# Fitting a minibinder to a DsbA-like thioredoxin domain

A protein surface that mixes exposed backbone, greasy side chains and charges poses an awkward chemical problem: a binder must displace water while compensating the polar groups it buries. The target here, a DSBA-like thioredoxin domain-containing protein from Alphaproteobacteria, presents such a surface.

Target sequence: MELGFVNNQMNKRILEVFTDYVCPWCYLGDSRVKKIKKKFKIDIQLIHFPLHPETPTEGKTLLELFGSNQDDIDQKNERMKALMLNEGLPYNARTHTYNSRLAQEIGAWAQSIDNNTSIHDNFFEAYFVKGLNVGLESVILDVVSKSGLDPEEARNVIKNRLFMKNIDEDWNKSRTYGVTGVPTYVYQKQSIVGAQPLENLVEFLNHFDVPNR

Starting minibinder, 93 residues: SFAELIALSHYAQELFARVGSDPDNQNNINVDATENPDGTTTYVFRALDANFPDPDDPLYTMTAVYDPRTRRASVVLRDARGRVLAEDSFRIR

Backbone model:
């Protein structure tokens, strides 16, 4: 039974953002999306995307993925740090990529409780700043607690896969919309792909006459 | 003024899917736009490595020059070494 069904007008001003918590440009673009939310009378809905769906639970080292040496990985991390710093974002050198599926399910659960949840920011931070394996239940529950949500409820969501269908639908939506890269921004069935400069996101929404706050 | 970015975004996604990034991972995508002195706009769409998406080291680049007077775009797709993989020209509606 869906509790809390309300008789209100649906907010038709929804910016869908195709994203994944382990996607570096999605992390960078999220800072711009927050500015969009402050500027416009618009709601943000994250549509979870399968960037690395085959990543094992323990993750994969970046050394293995690139078949290279530590000096090369160090250089790549320094370039990423510079990009994130220019955006005003923290970033620490990464060693692995991780599976984000369970984090996505918890993100959808958290969003269902609080449309303004901080959990998405906290998942990005857990991976890109703290270097944590967001595929692990213990890490996910810590993120849930940091986000002001009940970790025992989240444990039940994970154990019983209560939001599996929600993420399956999100992953299928990328195929239905023809979305093959992230981040991708969709408004009123129109899309622009890639981590857009803030100015382009503003002009995209102005094209649809989305009102300012 | 953004009809071309919408159309070019769809075209870039189609091209990048066709030339094949890793089928088990989707690419990060970056886009830049530069207005040229002759009134055209150059859009650069970059398909980037999913783990280390550096715009200075793209997997593929689609460069589009759009002329708003004719509503035509000229597009060049290049691989990581700069080799031309495809060229196209079309009118944006």
């Amino acid at each position: 039974m869906e509790l809390g069904f309300v008789n209100n007008q649906m907010n038709k001003r929804i910016l869908e953002v195709f994203t994944d918590y382990v996607c570096p440009w999605c992390y960078l673009g999220d800072s711009r999306v927050k500015k969009i939310k402050k500027k416009f009378k618009i709601d943000i809905q994250l549509i979870h995307f399968p960037l690395h769906p085959e990543t094992p639970t323990e993750g994969k080292t970046l050394l293995e993925l690139f078949g290279s040496n530590q000096d090369d990985i160090d250089q790549k991390n320094e370039r990423m740090k510079a990009l994130m710093l220019n955006e005003g974002l923290p970033y620490n050198a990464r060693t692995h990529t991780y599976n984000s599926r369970l984090a996505q399910e918890i993100g959808a659960w958290a969003q269902s409780i609080d449309n303004n949840t901080s959990i998405h920011d906290n998942f990005f931070e857990a991976y890109f700043v703290k270097g944590l394996n967001v595929g692990l239940e213990s890490v996910i529950l810590d993120v849930v607690s940091k986000s002001g949500l009940d970790p025992e409820e989240a444990r039940n969501v994970i154990k019983n896969r209560l939001f599996m269908k929600n993420i399956d639908e999100d992953w299928n939506k990328s195929r239905t919309y023809g979305v093959t890269g992230v981040p991708t921004y969709v408004y009123q069935k129109q899309s622009i792909v890639g981590a857009q400069p803030l100015e382009n996101l503003v002009e995209f929404l102005n094209h649809f006459d989305v009102p300012n706050r | 003024s953004f009809a071309e970015l919408i159309a070019l975004s769809h075209y870039a996604q189609e091209l990048f899917a066709r030339v094949g990034s890793d089928p088990d991972n989707q690419n990060n995508i970056n886009v830049d736009a530069t207005e040229n002195p002759d009134g055209t706009t150059t859009y650069v769409f970059r398909a980037l490595d999913a783990n280390f998406p550096d715009p200075d080291d793209p997997l593929y680049t689609m460069t589009a020059v759009y002329d708003p007077r004719t509503r035509r775009a000229s597009v060049v797709l290049r691989d990581a070494r700069g080799r031309v993989l495809a060229e196209d020209s079309f009118r944006i509606r």

All structures and changes in binding come from computation, not laboratory measurement. Each round makes substitutions in the template, meaning the best design so far.

## 1. N25I

When N25I is introduced into the template, predicted binding is essentially unchanged. The binder's loop residue Asn25 has no consistent partner, and isoleucine only grazes target Thr180. Meanwhile, binder Ser9 loses its hydrogen bond to target Val193, and binder Phe45 its packing there. The starting design remains the template.

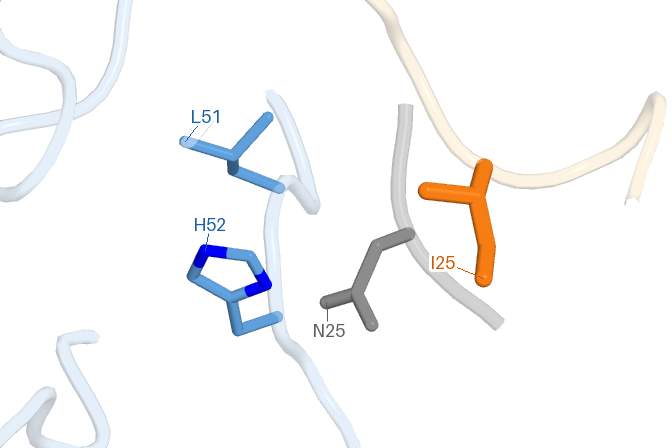
N25I with target Leu51 and His52, showing the old side chain in gray, the new in orange and target residues in blue. The close-ups each come from a single predicted structure, whose polar contacts are dashed; the text counts only contacts that most of the models share.

## 2. S9K/N51S/P55L

The S9K/N51S/P55L variant's predicted engagement with the target fades sharply. In the template, Ser9 of the first helix hydrogen-bonds to the backbone of target Val193. Binder loop residues Asn51 and Pro55 rest against target Leu62/Phe66 and Trp25/Leu83, respectively. The variant cannot be placed reliably on the target, so contacts cannot assign the blame. It is discarded.

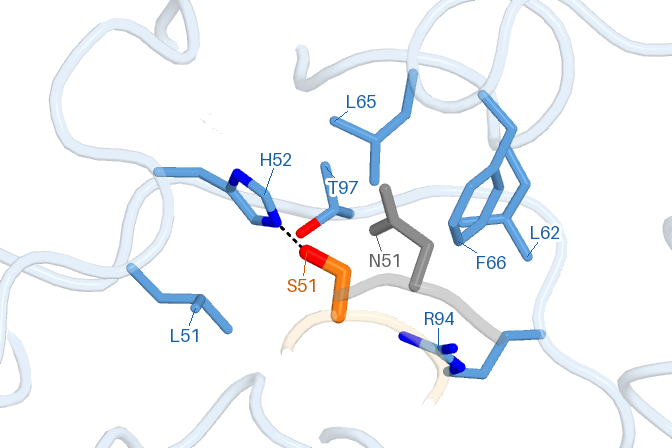
N51S with nearby target residues, including Leu62, Phe66 and Arg94.

## 3. F2N/L5T

It seems from the prediction that F2N/L5T binds less strongly than the template. Binder Phe2 lies against target Asn200, Glu203 and Phe204, and the binder's helical Leu5 against target Ile192. Smaller, more polar side chains plausibly cover this patch poorly, although the variant has no dependable binding geometry to inspect. Neither substitution is kept.

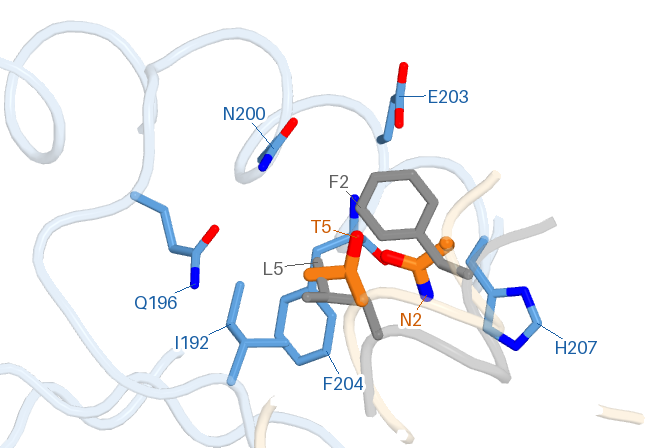
F2N/L5T with target residues including Ile192, Asn200, Glu203 and Phe204.

## 4. F2L/S9L/D49F

Here is the call for F2L/S9L/D49F: predicted binding is far down. The substitutions remove the binder's Phe2 ring, its Ser9 hydroxyl and its loop residue Asp49, which touches target Phe66. Leucine cannot reproduce serine's side-chain hydrogen bond, but with the modelled placement uncertain, that is only a candidate explanation. The template stands.

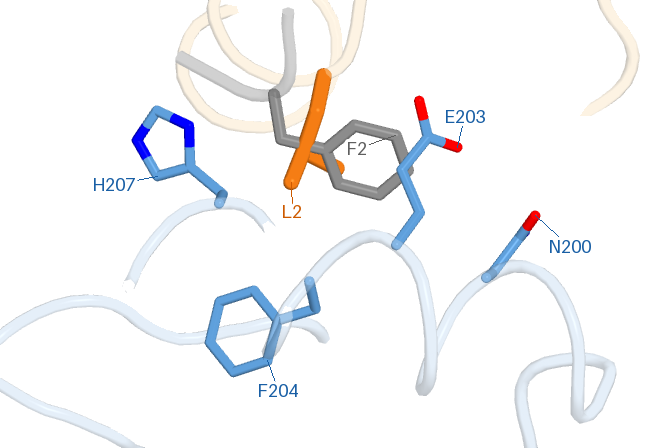
F2L with target Asn200, Glu203, Phe204 and His207.

## 5. A50I

Carrying A50I, the binder forms a predicted interaction that roughly matches the template's. Its loop residue Ala50 touches target Leu51, and the larger isoleucine also reaches target His52. Target Trp25 gains packing from binder Asn30 but loses a hydrogen bond to the backbone of binder Pro53. These effects may cancel, and alanine stays.

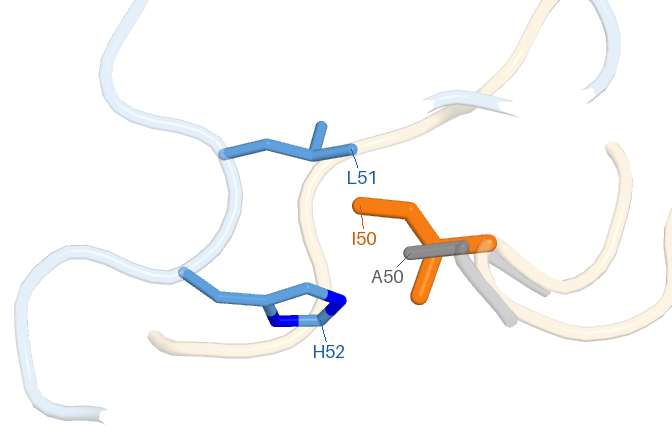
A50I with target Leu51 and His52.

## 6. Q26H

The computed verdict on Q26H: probably a better binder. Gln26, in a binder loop, lies against target Phe49, whereas histidine only brushes target Thr180. These contacts do not explain the gain. Q26H enters the template.

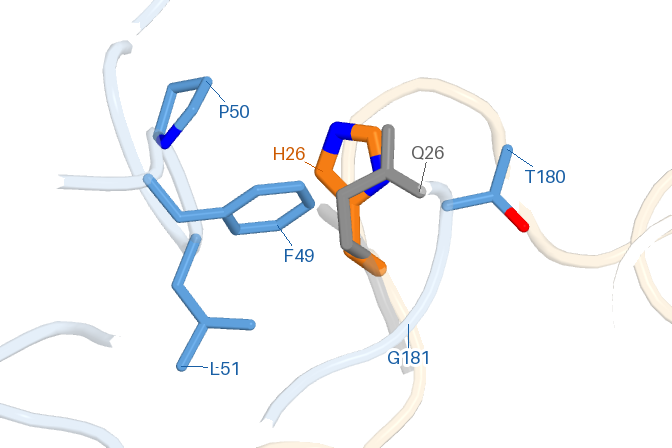
Q26H with target Phe49, Pro50, Leu51, Thr180 and Gly181.

## 7. N30Q/N51G

When N30Q/N51G is introduced, predicted binding weakens. In the binder's first strand, Gln30 settles against target Trp25, which Asn30 only skims. Binder Gly51 keeps a backbone hydrogen bond to target Arg94 but gives up asparagine's hydrogen bond to target His52 and its packing against Leu62 and Phe66. Losing that side chain, and perhaps loosening the loop, may outweigh the new packing. The pair is dropped.

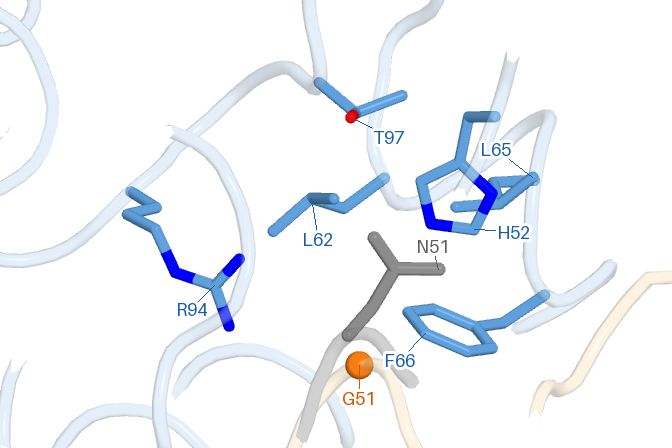
N51G with target residues including His52, Leu62, Phe66 and Arg94.

## 8. S9T/Q13N/N27F

The S9T/Q13N/N27F variant's engagement is expected to fall steeply. Binder Thr9 still sits against target Ile192 and Val193 but lacks serine's hydrogen bond, perhaps because its added methyl group redirects the hydroxyl. Further along the helix, Asn13 trades glutamine's contacts with target Val193 and the Thr180 backbone for hydrogen bonds to the target's Gly178 backbone and Thr180 side chain. In the binder's first strand, Phe27 preserves backbone pairing with target Val182. The template is unchanged.

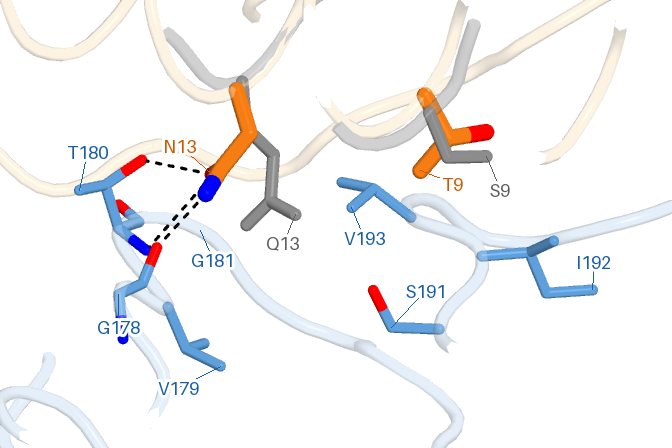
Q13N and S9T with target residues including Gly178, Thr180, Ile192 and Val193.

## 9. Q13N/N25P/N27F

As modelled, Q13N/N25P/N27F seems to bind more strongly than the template. All three new side chains press against target Thr180. Binder Asn13 hydrogen-bonds to both its backbone and its side chain, and the binder's strand pairing extends, with Phe27 now bonding to target Thr180 and Val31 to target Ala195.

Round 8 shares Q13N and N27F, so the contrast points to keeping Ser9, adding Pro25, or both. All three substitutions are carried forward.

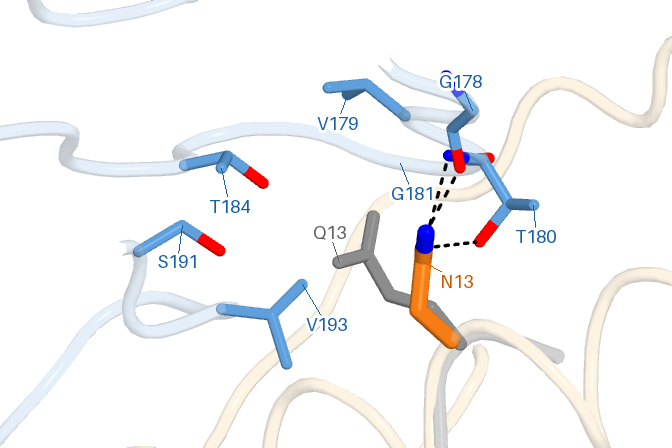
Q13N with target residues including Gly178, Thr180 and Val193.

## 10. F2Y/F27R

For F2Y/F27R, the call is a large drop in predicted binding. Binder Tyr2 retains contact with target Glu203 but not His207. Binder Arg27 still pairs with target Val182, yet loses both packing and backbone bonding to Thr180, and binder Val31 loses its bond to target Ala195. Frayed strand pairing is a plausible cause, though neither substitution is tested alone. Both phenylalanines stay.

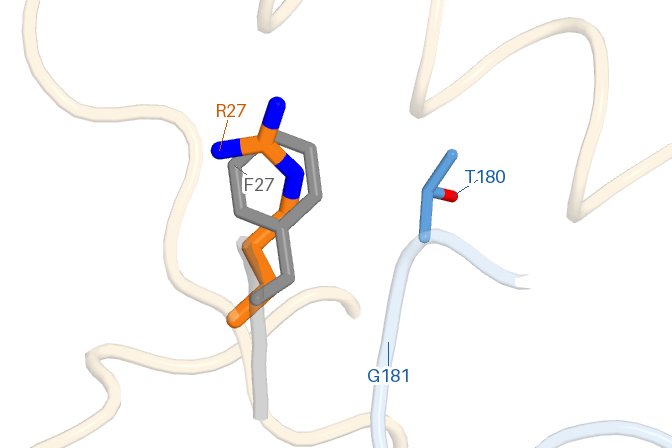
F27R with target Thr180 and Gly181.

## 11. P55A

With P55A, the binder's computed interaction is about as strong as the template's. Alanine keeps this loop's contact with target Trp25 but no longer reaches target Leu83. Binder Asn28 and Val31 also shed contacts, apparently at little cost. The proline ring seems dispensable, but without a gain the template retains it.

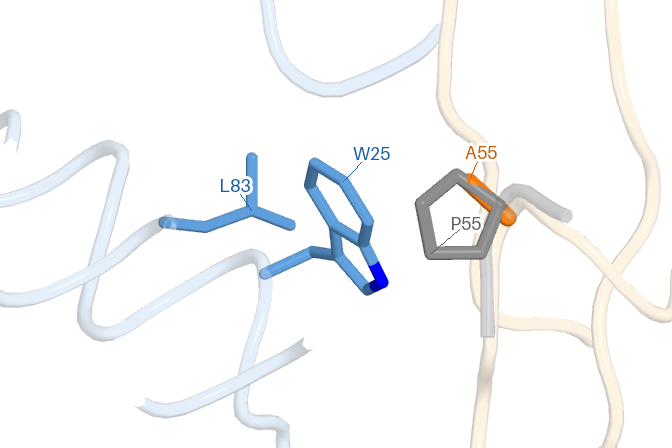
P55A with target Trp25 and Leu83.

## 12. N30Q/F52D

The prediction for N30Q/F52D reads: probably a better binder. Binder Gln30 lies against target Trp25, as Asn30 does in the template. The binder's loop residue Phe52 spreads over target Leu62, Phe66, Ile73, Lys76 and Asn77. Aspartate touches only Phe66 and Lys76, but forms a salt bridge with the lysine.

Charge pairing may suit this spot better than aromatic bulk. Still, N30Q could contribute, since round 7 does not isolate it either. Both join the template.

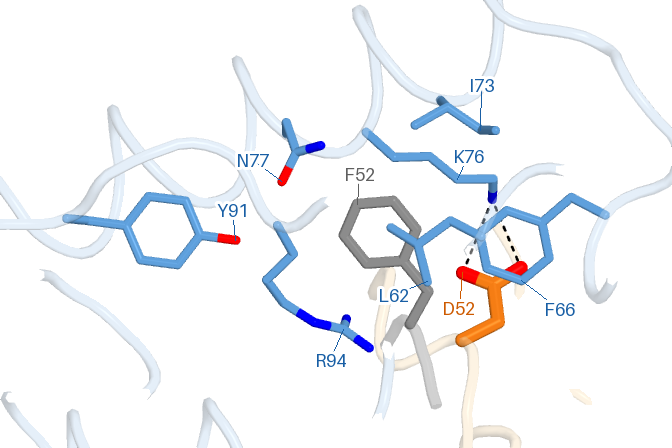
F52D with target residues including Leu62, Phe66 and Lys76.

## 13. F2L/D54H

Introducing F2L/D54H leaves predicted binding essentially where it is. Binder Leu2 keeps contact with target Glu203 and Phe204, exchanging Asn200 for His207. In the binder loop, His54 rests against target Lys76 and Arg79 without aspartate's salt bridges to them. Those bridges may matter little, or leucine may offset their loss. The result also hints that F2L is not the main problem in round 4. Neither substitution is adopted.

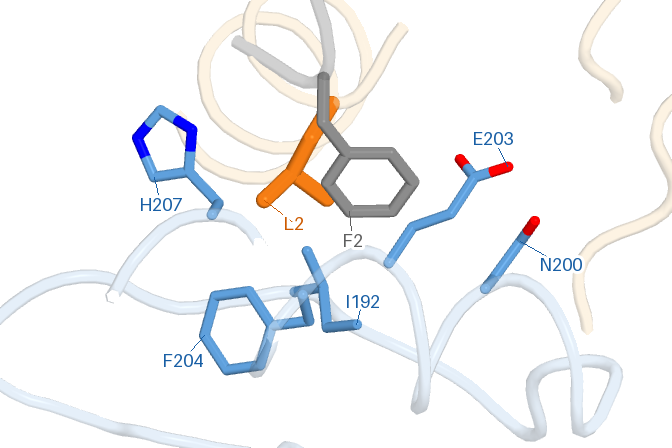
F2L with target Ile192, Asn200, Glu203, Phe204 and His207.

## 14. A12M/A33Q/D56N

The A12M/A33Q/D56N variant's modelled engagement likely intensifies. Neither binder alanine has a lasting partner, whereas the helical Met12 reaches target Val193 and the strand residue Gln33 hydrogen-bonds to target Asn200. In the binder loop, Asn56 stays against target Arg79 but forfeits aspartate's salt bridge. Binder Ile6 and Phe16 also gain packing against target His207 and Thr180, respectively. Broader coverage may outweigh the lost charge pair, and the three are kept together.

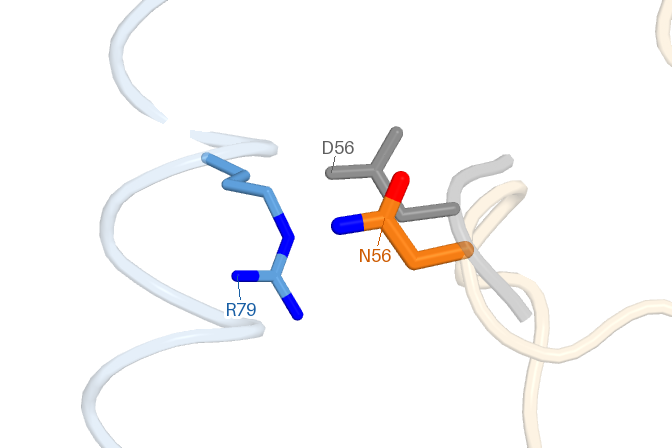
D56N with target Arg79.

## 15. F27D

By prediction, F27D appears to bind far less strongly than the template. Binder Asp27 keeps the backbone bonds to target Thr180 and Val182 but loses the ring's packing against Thr180. That threonine also loses its contact with binder Phe16 and its backbone bond to binder Asn13. New contacts from binder Ile29 and Val31 do not compensate. This lone substitution suggests that the site prefers nonpolar cover to a charge that is costly to desolvate, consistent with arginine in round 10. Phe27 stays.

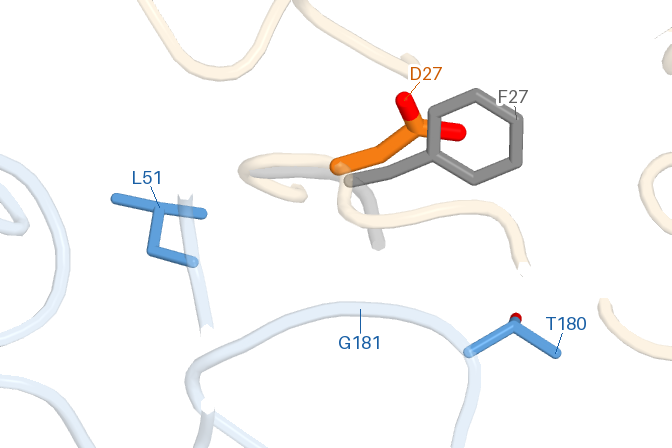
F27D with target Leu51, Thr180 and Gly181.

## What this target wants

The best design is the template from round 14, which is predicted to bind far better than the start. It carries A12M/Q13N/N25P/Q26H/N27F/N30Q/A33Q/F52D/D56N.

Final sequence: SFAELIALSHYMNELFARVGSDPDPHFNIQVDQTENPDGTTTYVFRALDANDPDPNDPLYTMTAVYDPRTRRASVVLRDARGRVLAEDSFRIR

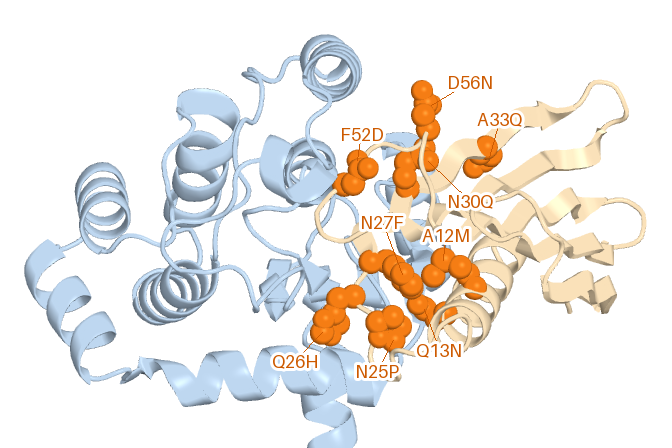
The final complex, with the target pale blue, the binder pale orange and side chains that differ from the start as orange spheres.

The predictions favor a binder strand whose backbone, at Phe27 and Ile29, pairs with the target's Thr180–Val182 loop. Around it, they favor a nonpolar ring at binder position 27, a compact hydrogen-bonding amide at 13, and histidine at 26, which in the final model lies along target Phe49, Pro50 and Leu51.

At the binder's N-terminus and first helix, favored designs place hydrophobic Phe2, Leu5, Ile6 and Met12 over target Ile192, Val193 and Phe204, with the small Ser9 bonding to target backbone. In the binder's later loop, they keep an amide at 51, Pro53 beside target Trp25, and acidic side chains facing target Lys76, although not every salt bridge appears necessary.

The predictions argue most clearly against charge at binder position 27. With less certainty, because the substitutions come in groups, they also disfavor replacing Ser9, shortening Asn51, or making positions 2 and 5 more polar.